Engineer: The target is a bacterial YkgJ family cysteine cluster protein, with this sequence: MKMFKNYLALLEKADSFFSKVFNENPSKMNCSEGCSKCCVDGITLLRIERDRIISHLKNRDEMPVKSKTGGCAFLSSEGRCKIYEVRPLVCRTWGIPIIYSEGDPSALSEKMSRGAVASGGSVVCCDLNFQEEFRKGALGKEIIMNGDRILEILVAVNSIYCNKLSADSAKRFPLRNII

The starting minibinder is: MSFSDTYAERIAEILSKDPDAVEILISEGKSFLVFYLIFENPKISDSIKEKILEIKLENFDDENFRV

Computed backbone of the complex, before any changes:
């Protein structure tokens, strides 16, 4: 789908960076198959992110059933994401420490158990990862992702997408409402 | 002359002549400011903006993610 080309390229860059941090810090990251700690209710999406997921679901024989556990609507009873291959950006970067100069717009930082405020900004990190470093303030800046840089690209990609549809590029959509 | 107005006009003129020249205008330290000015400029078509994003994403690496 050409309409998602730059969005998918951004997602690939995020996955590559996550994999690098994970491979360099295997004893400090507890992300594994079946982990659902970051699968919280209240995730919100930009239009291009929502539409990519909707496009994926249209190609399936059955629509997934909404989860009733109080977490993410797409979390299975086995703790697996029903839309893993089309996860939005926030779900691809949560396992590493992230800083935003003005806060995380997806509302994920407000619902995470480790939303911490540091002088000059807030570093957000899953509470299963880097816990000793986070508590001691010993996170190296080579690990901390600059959330502003990746968000700027996502916003630009979404803005161009929305302009083609004559749609409001600032509007956000709850992930749970897709189904 | 204002910084934003002059750069927007120069970028639009360059892009109308040679899209490959856009990389000269996007530097690592200042690329975010120039990036913002390009994407807020209504004279630059969506097709050109998409090509600029492709170039930026091709050159986006680990150091661009870091603090």
């Amino acid at each position: 789908m050409k309409m998602f080309k730059n969005y998918l390229a951004l997602l690939e860059k995020a996955d590559s960076f996550f994999s690098k941090v994970f491979n360099e810090n295997p004893s400090k990251m507890n992300c594994s198959e079946g982990c659902s700690k970051c699968c919280v209710d209240g995730i919100t999406l930009l239009r291009i992110e929502r539409d990519r997921i909707i496009s994926h679901l249209k190609n399936r024989d059955e629509m997934p059933v909404k989860s009733k556990t109080g977490g993410c609507a797409f979390l299975s009873s086995e703790g697996r994401c029903k839309i893993y291959e089309v996860r939005p950006l926030v779900c691809r970067t949560w396992g590493i420490p992230i800083i935003y100069s003005e806060g995380d717009p997806s509302a994920l930082s407000e619902k995470m158990s480790r939303g911490a405020v540091a002088s000059g900004g807030s570093v957000v990190c899953c509470d299963l990862n880097f816990q000793e470093e986070f508590r001691k303030g010993a996170l190296g800046k080579e690990i901390i992702m600059n959330g502003d840089r990746i968000l700027e690209i996502l916003v630009a990609v979404n803005s161009i997408y929305c302009n083609k549809l004559s749609a409001d590029s600032a509007k956000r959509f709850p992930l749970r409402n897709i189904i | 002359m204002s910084f934003s107005d002059t750069y927007a006009e120069r970028i639009a003129e360059i892009l109308s002549k040679d899209p490959d020249a856009v990389e000269i205008l996007i530097s690592e330290g200042k690329s975010f400011l120039v990036f913002y000015l390009i994407f807020e400029n209504p004279k630059i078509s969506d097709s050109i903006k998409e090509k600029i994003l492709e170039i930026k994403l091709e050159n986006f690496d680990d150091e661009n993610f870091r603090v």

Analyst: Every structure and binding outcome discussed here is a computational prediction, not a measurement.

Engineer: What happens with the binder replacements E50K and V67P? E50, in helix 4, contacts target N6 and I160 and forms a salt bridge with K164. The terminal V67 rests on target K141 and I144.

Analyst: Predicted affinity falls, and the variant has no reliable placement. Lysine might repel target K164, but proline could also be responsible.

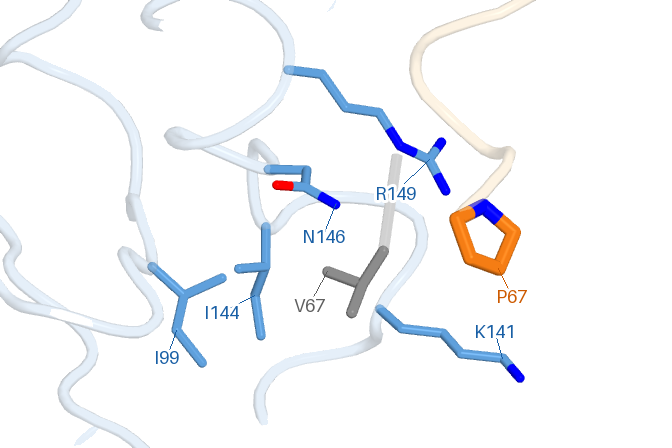
V67P near target K141 and I144, with old side chains gray, new ones orange and target residues blue. Each close-up shows one of several predicted models, with close polar atoms joined by dashes; the text follows the consensus of the predictions, so the two can differ.

Engineer: And D46N, F60Y and R66Y? D46 grazes target I160 and N163, F60 contacts target K13 and I153, and R66 hydrogen-bonds to target E142 and R149.

Analyst: The modelled interface deteriorates. With the binding position uncertain, no single replacement can be blamed.

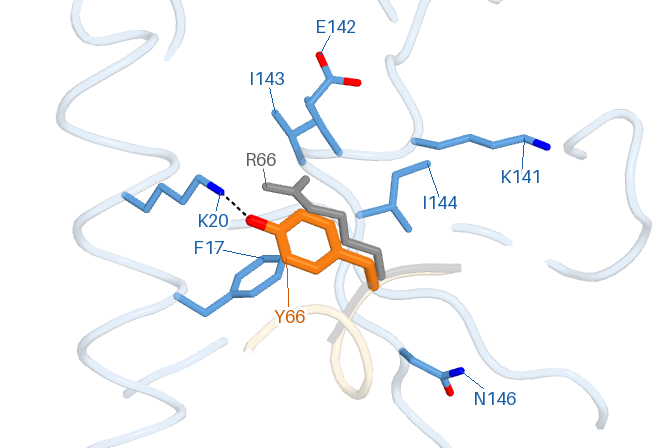
R66Y near target K20 and E142.

Engineer: What about E63I alone? E63 has a backbone hydrogen bond with target R149.

Analyst: Predicted affinity decreases, and no convincing pose emerges. Isoleucine may disturb the local backbone in this design, though the contacts cannot confirm that.

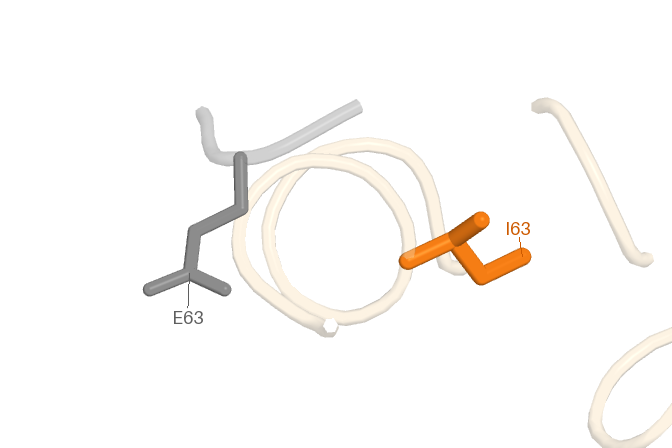
E63I, with no target residue close enough to draw.

Engineer: How does E50Q fare, at the position touching target N6, I160 and K164?

Analyst: Predicted affinity rises, making this the incumbent. Q50 hydrogen-bonds to target N6, and the binder shifts, bringing its F39 and E40 into hydrogen bonds with target S159. A neutral amide seems to suit this spot, even without the salt bridge.

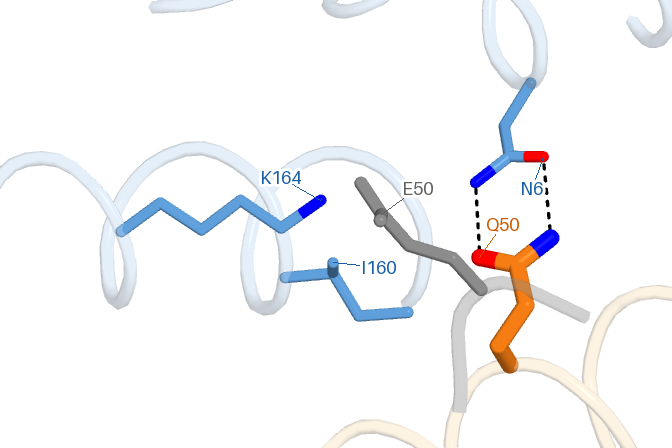
E50Q with target N6, I160 and K164.

Engineer: Take E40D with E63K. E40, in helix 3, hydrogen-bonds to target S159 and S169, while E63 now only brushes target N146 and R149.

Analyst: Predicted affinity falls sharply, with no dependable pose. Aspartate may be too short to reach the serines, or lysine may be unwelcome near target R149.

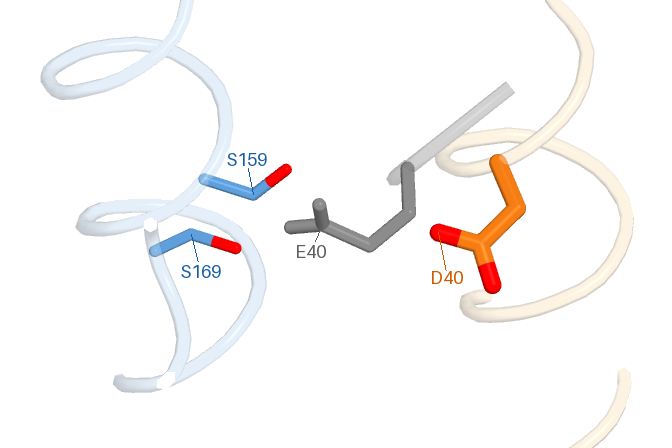
E40D with target S159 and S169.

Engineer: What of L53H and R66Y? L53 sits against target N6 and V157, and R66 has a backbone hydrogen bond with target N146.

Analyst: The modelled interface deteriorates badly, leaving the placement unresolved. Polar histidine plausibly fits the largely hydrophobic patch poorly, although tyrosine may contribute.

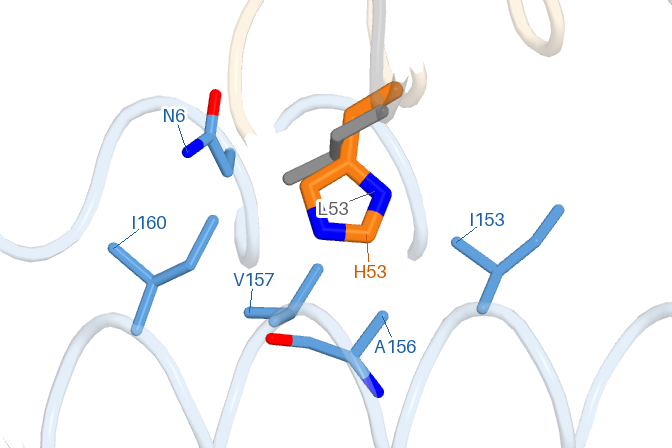
L53H among target N6, V157 and I160.

Engineer: Consider F35V and N64F. F35 lies on target E152. N64 touches target F17 and hydrogen-bonds to the backbone of N146.

Analyst: Predicted affinity decreases. V35 still meets target E152, but F64 barely reaches target N146 and R149. Losing asparagine's hydrogen bond is a likely cost.

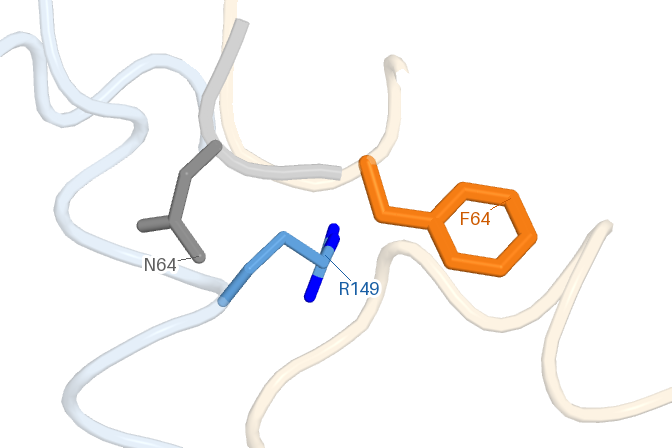
N64F near target R149.

Engineer: And F32R with D46L? F32, in helix 3, covers target L151, E152 and V155, whereas D46 has no lasting contact.

Analyst: The modelled interface improves, and both replacements carry forward. R32 forms salt bridges with target E102 and D148 while still lying against L151 and E152; L46 just skims target N163. Arginine plausibly complements this acidic patch, though its effect is not isolated.

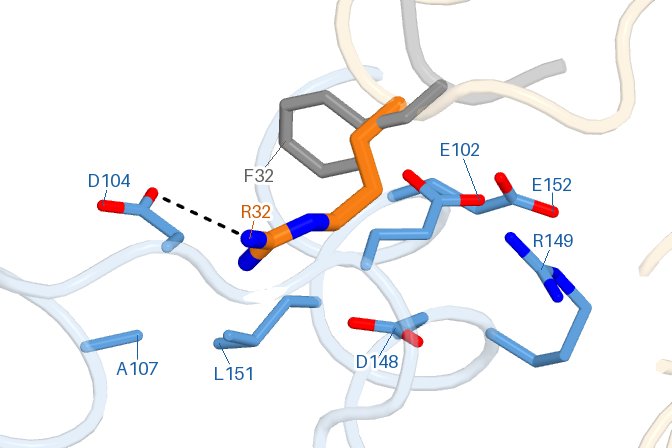
F32R with target E102, D148, L151 and E152.

Engineer: What does E58K do? E58 makes no consistent contact with the target.

Analyst: Predicted affinity falls. K58 makes none either, so the contacts do not explain the loss.

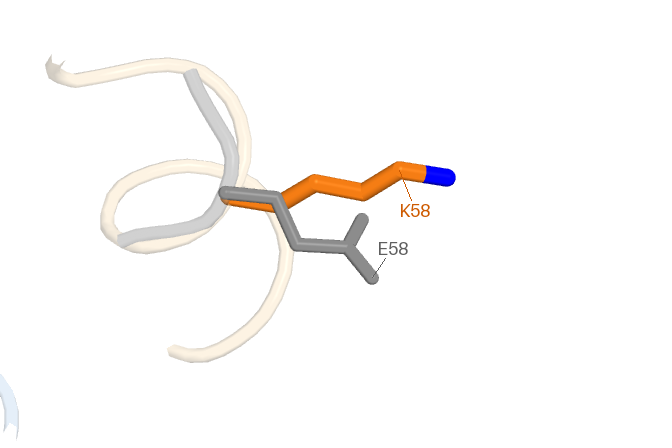
E58K, with no target residue within drawing range.

Engineer: How about F39V and R66E? F39 contacts target A156, S159 and I160. R66 touches target N146 and R149 and pairs with E152.

Analyst: There is a large decrease in predicted affinity, and no trustworthy pose. Valine may leave a gap over the target helix, and glutamate cannot keep that salt bridge.

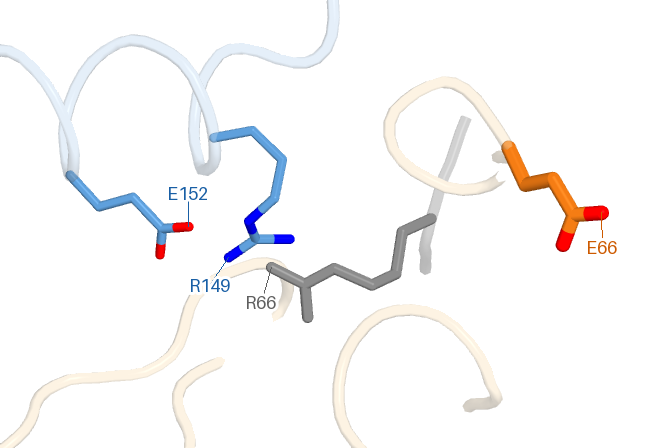
R66E with target R149 and E152.

Engineer: Suppose F60Y comes with F65P. F60 nestles among target K13, F17, I150 and I153, and F65 leans on target E142.

Analyst: Predicted affinity falls steeply, without a settled binding position. Proline could disrupt the end of helix 4, and tyrosine's hydroxyl may suit the mostly nonpolar pocket poorly.

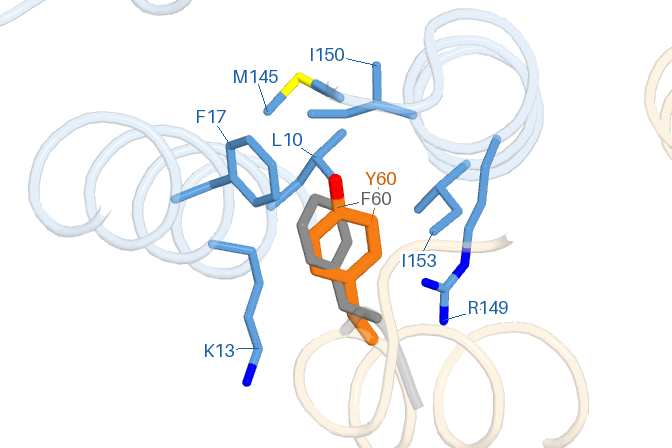
F60Y among target K13, F17, I150 and I153.

Engineer: What about R32A and Q50D? R32 pairs with target E102 and D148, and Q50 hydrogen-bonds to target N6.

Analyst: The modelled interface deteriorates severely, and the placement becomes uncertain. Alanine cannot form salt bridges, while aspartate is shorter than glutamine and charged; either could matter.

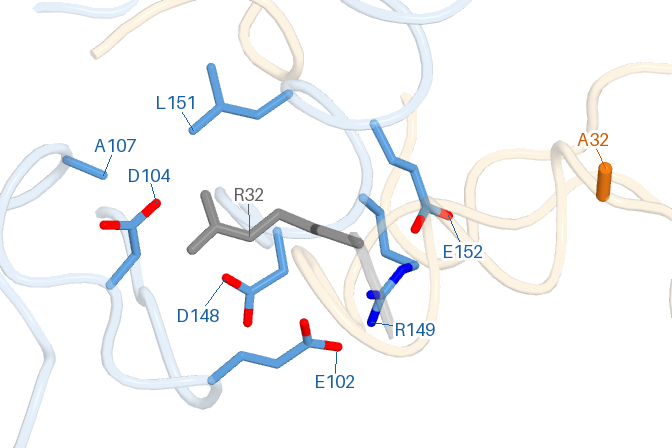
R32A with target E102, D148 and E152.

Engineer: Take L53T, N64R and F65D. L53 touches target N6, V157 and I160. N64 contacts target F17 and M145 and hydrogen-bonds to the backbone of I144 and N146. F65 rests on target E142.

Analyst: Predicted affinity decreases greatly. T53 only grazes its patch, R64 loses steady contact, and D65 moves to target N146 and R149. Binder Q50 also loses its hydrogen bond. Thinner packing and lost polar contacts probably add up.

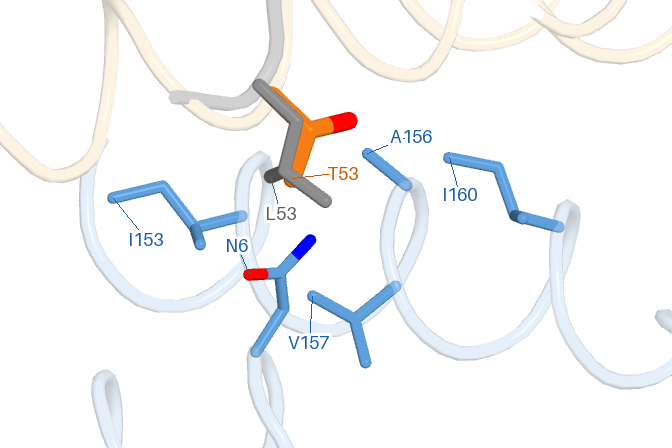
L53T with target N6, V157 and I160.

Engineer: And F35H, K56L and L57I? F35 touches target E152 and A156, K56 meets target I153 and pairs with E152, and L57 contacts target A9, L10 and I153.

Analyst: Predicted affinity increases, so all three join the incumbent. In a shifted pose, H35 skims target V155 and S159, L56 rests on target I153, and I57 meets target N6, A9 and K13. Binder E23 gains a salt bridge with target R149, while R32 loses its bridge to target D148. The gain may come from this overall repositioning.

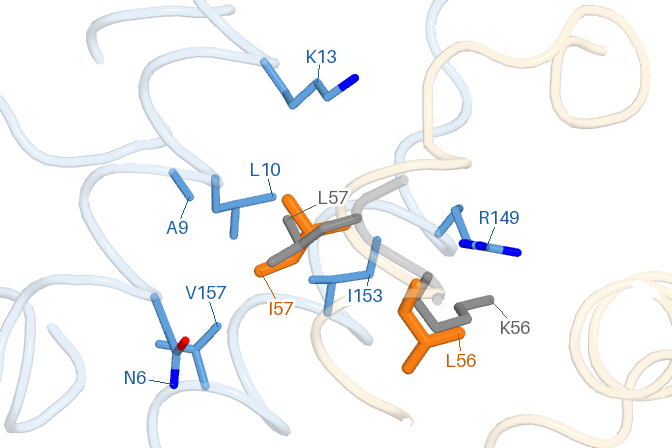
L57I and K56L with target N6, A9, K13 and I153.

Engineer: What happens with E63V and R66E? E63 now lacks steady contact, and R66 touches target E142 near the like-charged K20.

Analyst: The modelled interface improves, and this becomes the incumbent. V63 settles on target I153, E66 brushes target N146 and R149, and another shift pairs binder R32 with target E152. Added packing or reduced repulsion may help. R66E and the similar E63I appeared in earlier losses, so context seems important.

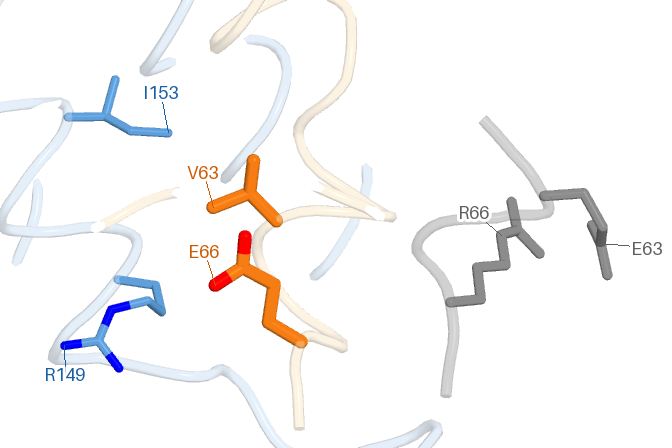
R66E and E63V with target R149 and I153.

Engineer: Consider R32E and I44A. R32 has that salt bridge, close to target R149, while I44 sits in a loop without steady target contact.

Analyst: Predicted affinity falls a long way. E32 hardly touches target E152, and A44 stays uninvolved. Turning attraction into repulsion is the likelier cause, though the loop change could matter too.

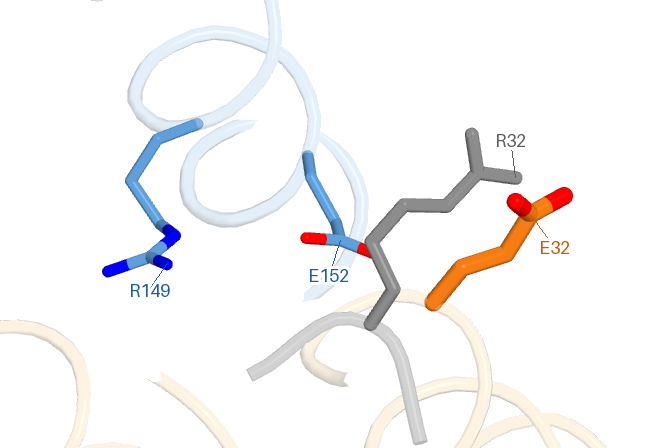
R32E with target R149 and E152.

Engineer: What of L53E with F60Y? L53 covers target N6, V157 and I160, and F60 lies among target L10, K13, A14, F17 and I150.

Analyst: The modelled interface deteriorates substantially. E53 keeps its neighbors and hydrogen-bonds to target N6. Y60 moves to target R149, I150 and I153, bonding to the backbone of N146, and binder R32 loses its salt bridge. The new hydrogen bonds probably cannot offset a charge on a greasy patch and a displaced ring.

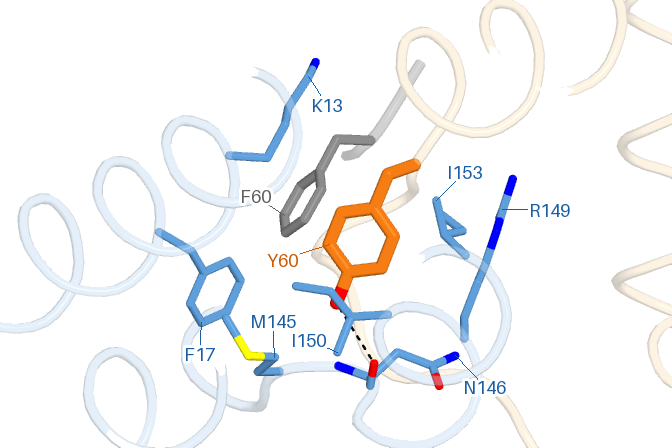
F60Y with target F17, N146, R149 and I150.

Engineer: How do L46K and L53M fare? L46 now rests on target I160 and N163, and L53 on target N6, V157 and I160.

Analyst: Predicted affinity decreases sharply. The pose shifts, K46 loses steady contact, and M53 trades target I160 for A156. Both leucines may be useful for covering target I160.

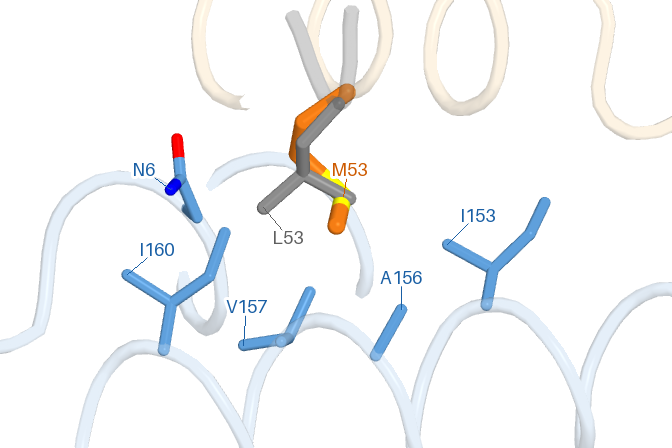
L53M with target N6, A156, V157 and I160.

Engineer: Which design is best overall, and what does this target want?

Analyst: The best carries F32R, F35H, D46L, E50Q, K56L, L57I, E63V and R66E. Its predicted affinity is far above the start's, and its interface is modelled with confidence: MSFSDTYAERIAEILSKDPDAVEILISEGKSRLVHYLIFENPKISLSIKQKILEILIENFDDVNFEV

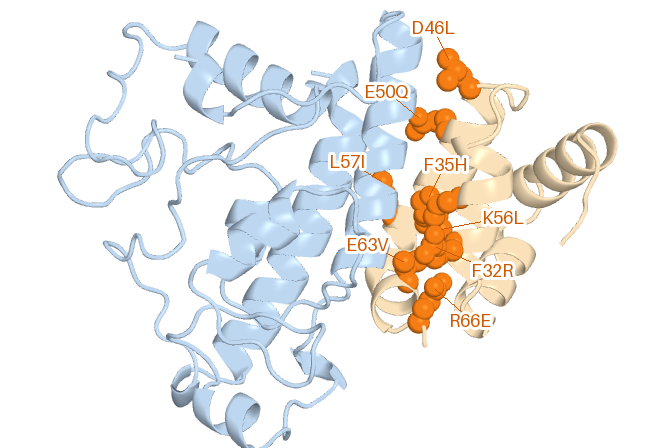
The final complex, with the target pale blue, the binder pale orange and side chains that differ from the start as orange spheres.

Analyst: The predictions favor a hydrophobic face on binder helix 4: L46 and L53 over target I160, I57 by target A9 and L10, F60 against target L10, F17 and I150, and V63 on target I153. Helix 3 adds F39 on target A156 and H35 on target E152 and I153, while binder F65 meets target F17 and E142.

Around that face, they favor a positive side chain at binder position 32 for the acidic patch, glutamine at 50 for target N6, and asparagine at 64 for the backbone of target I144 and N146.

They disfavor replacing binder L53 or N64, tyrosine at 60, alanine or glutamate at 32, charge at 50, and proline near the C-terminus. Most of those replacements came in combinations, so their individual effects remain inferences.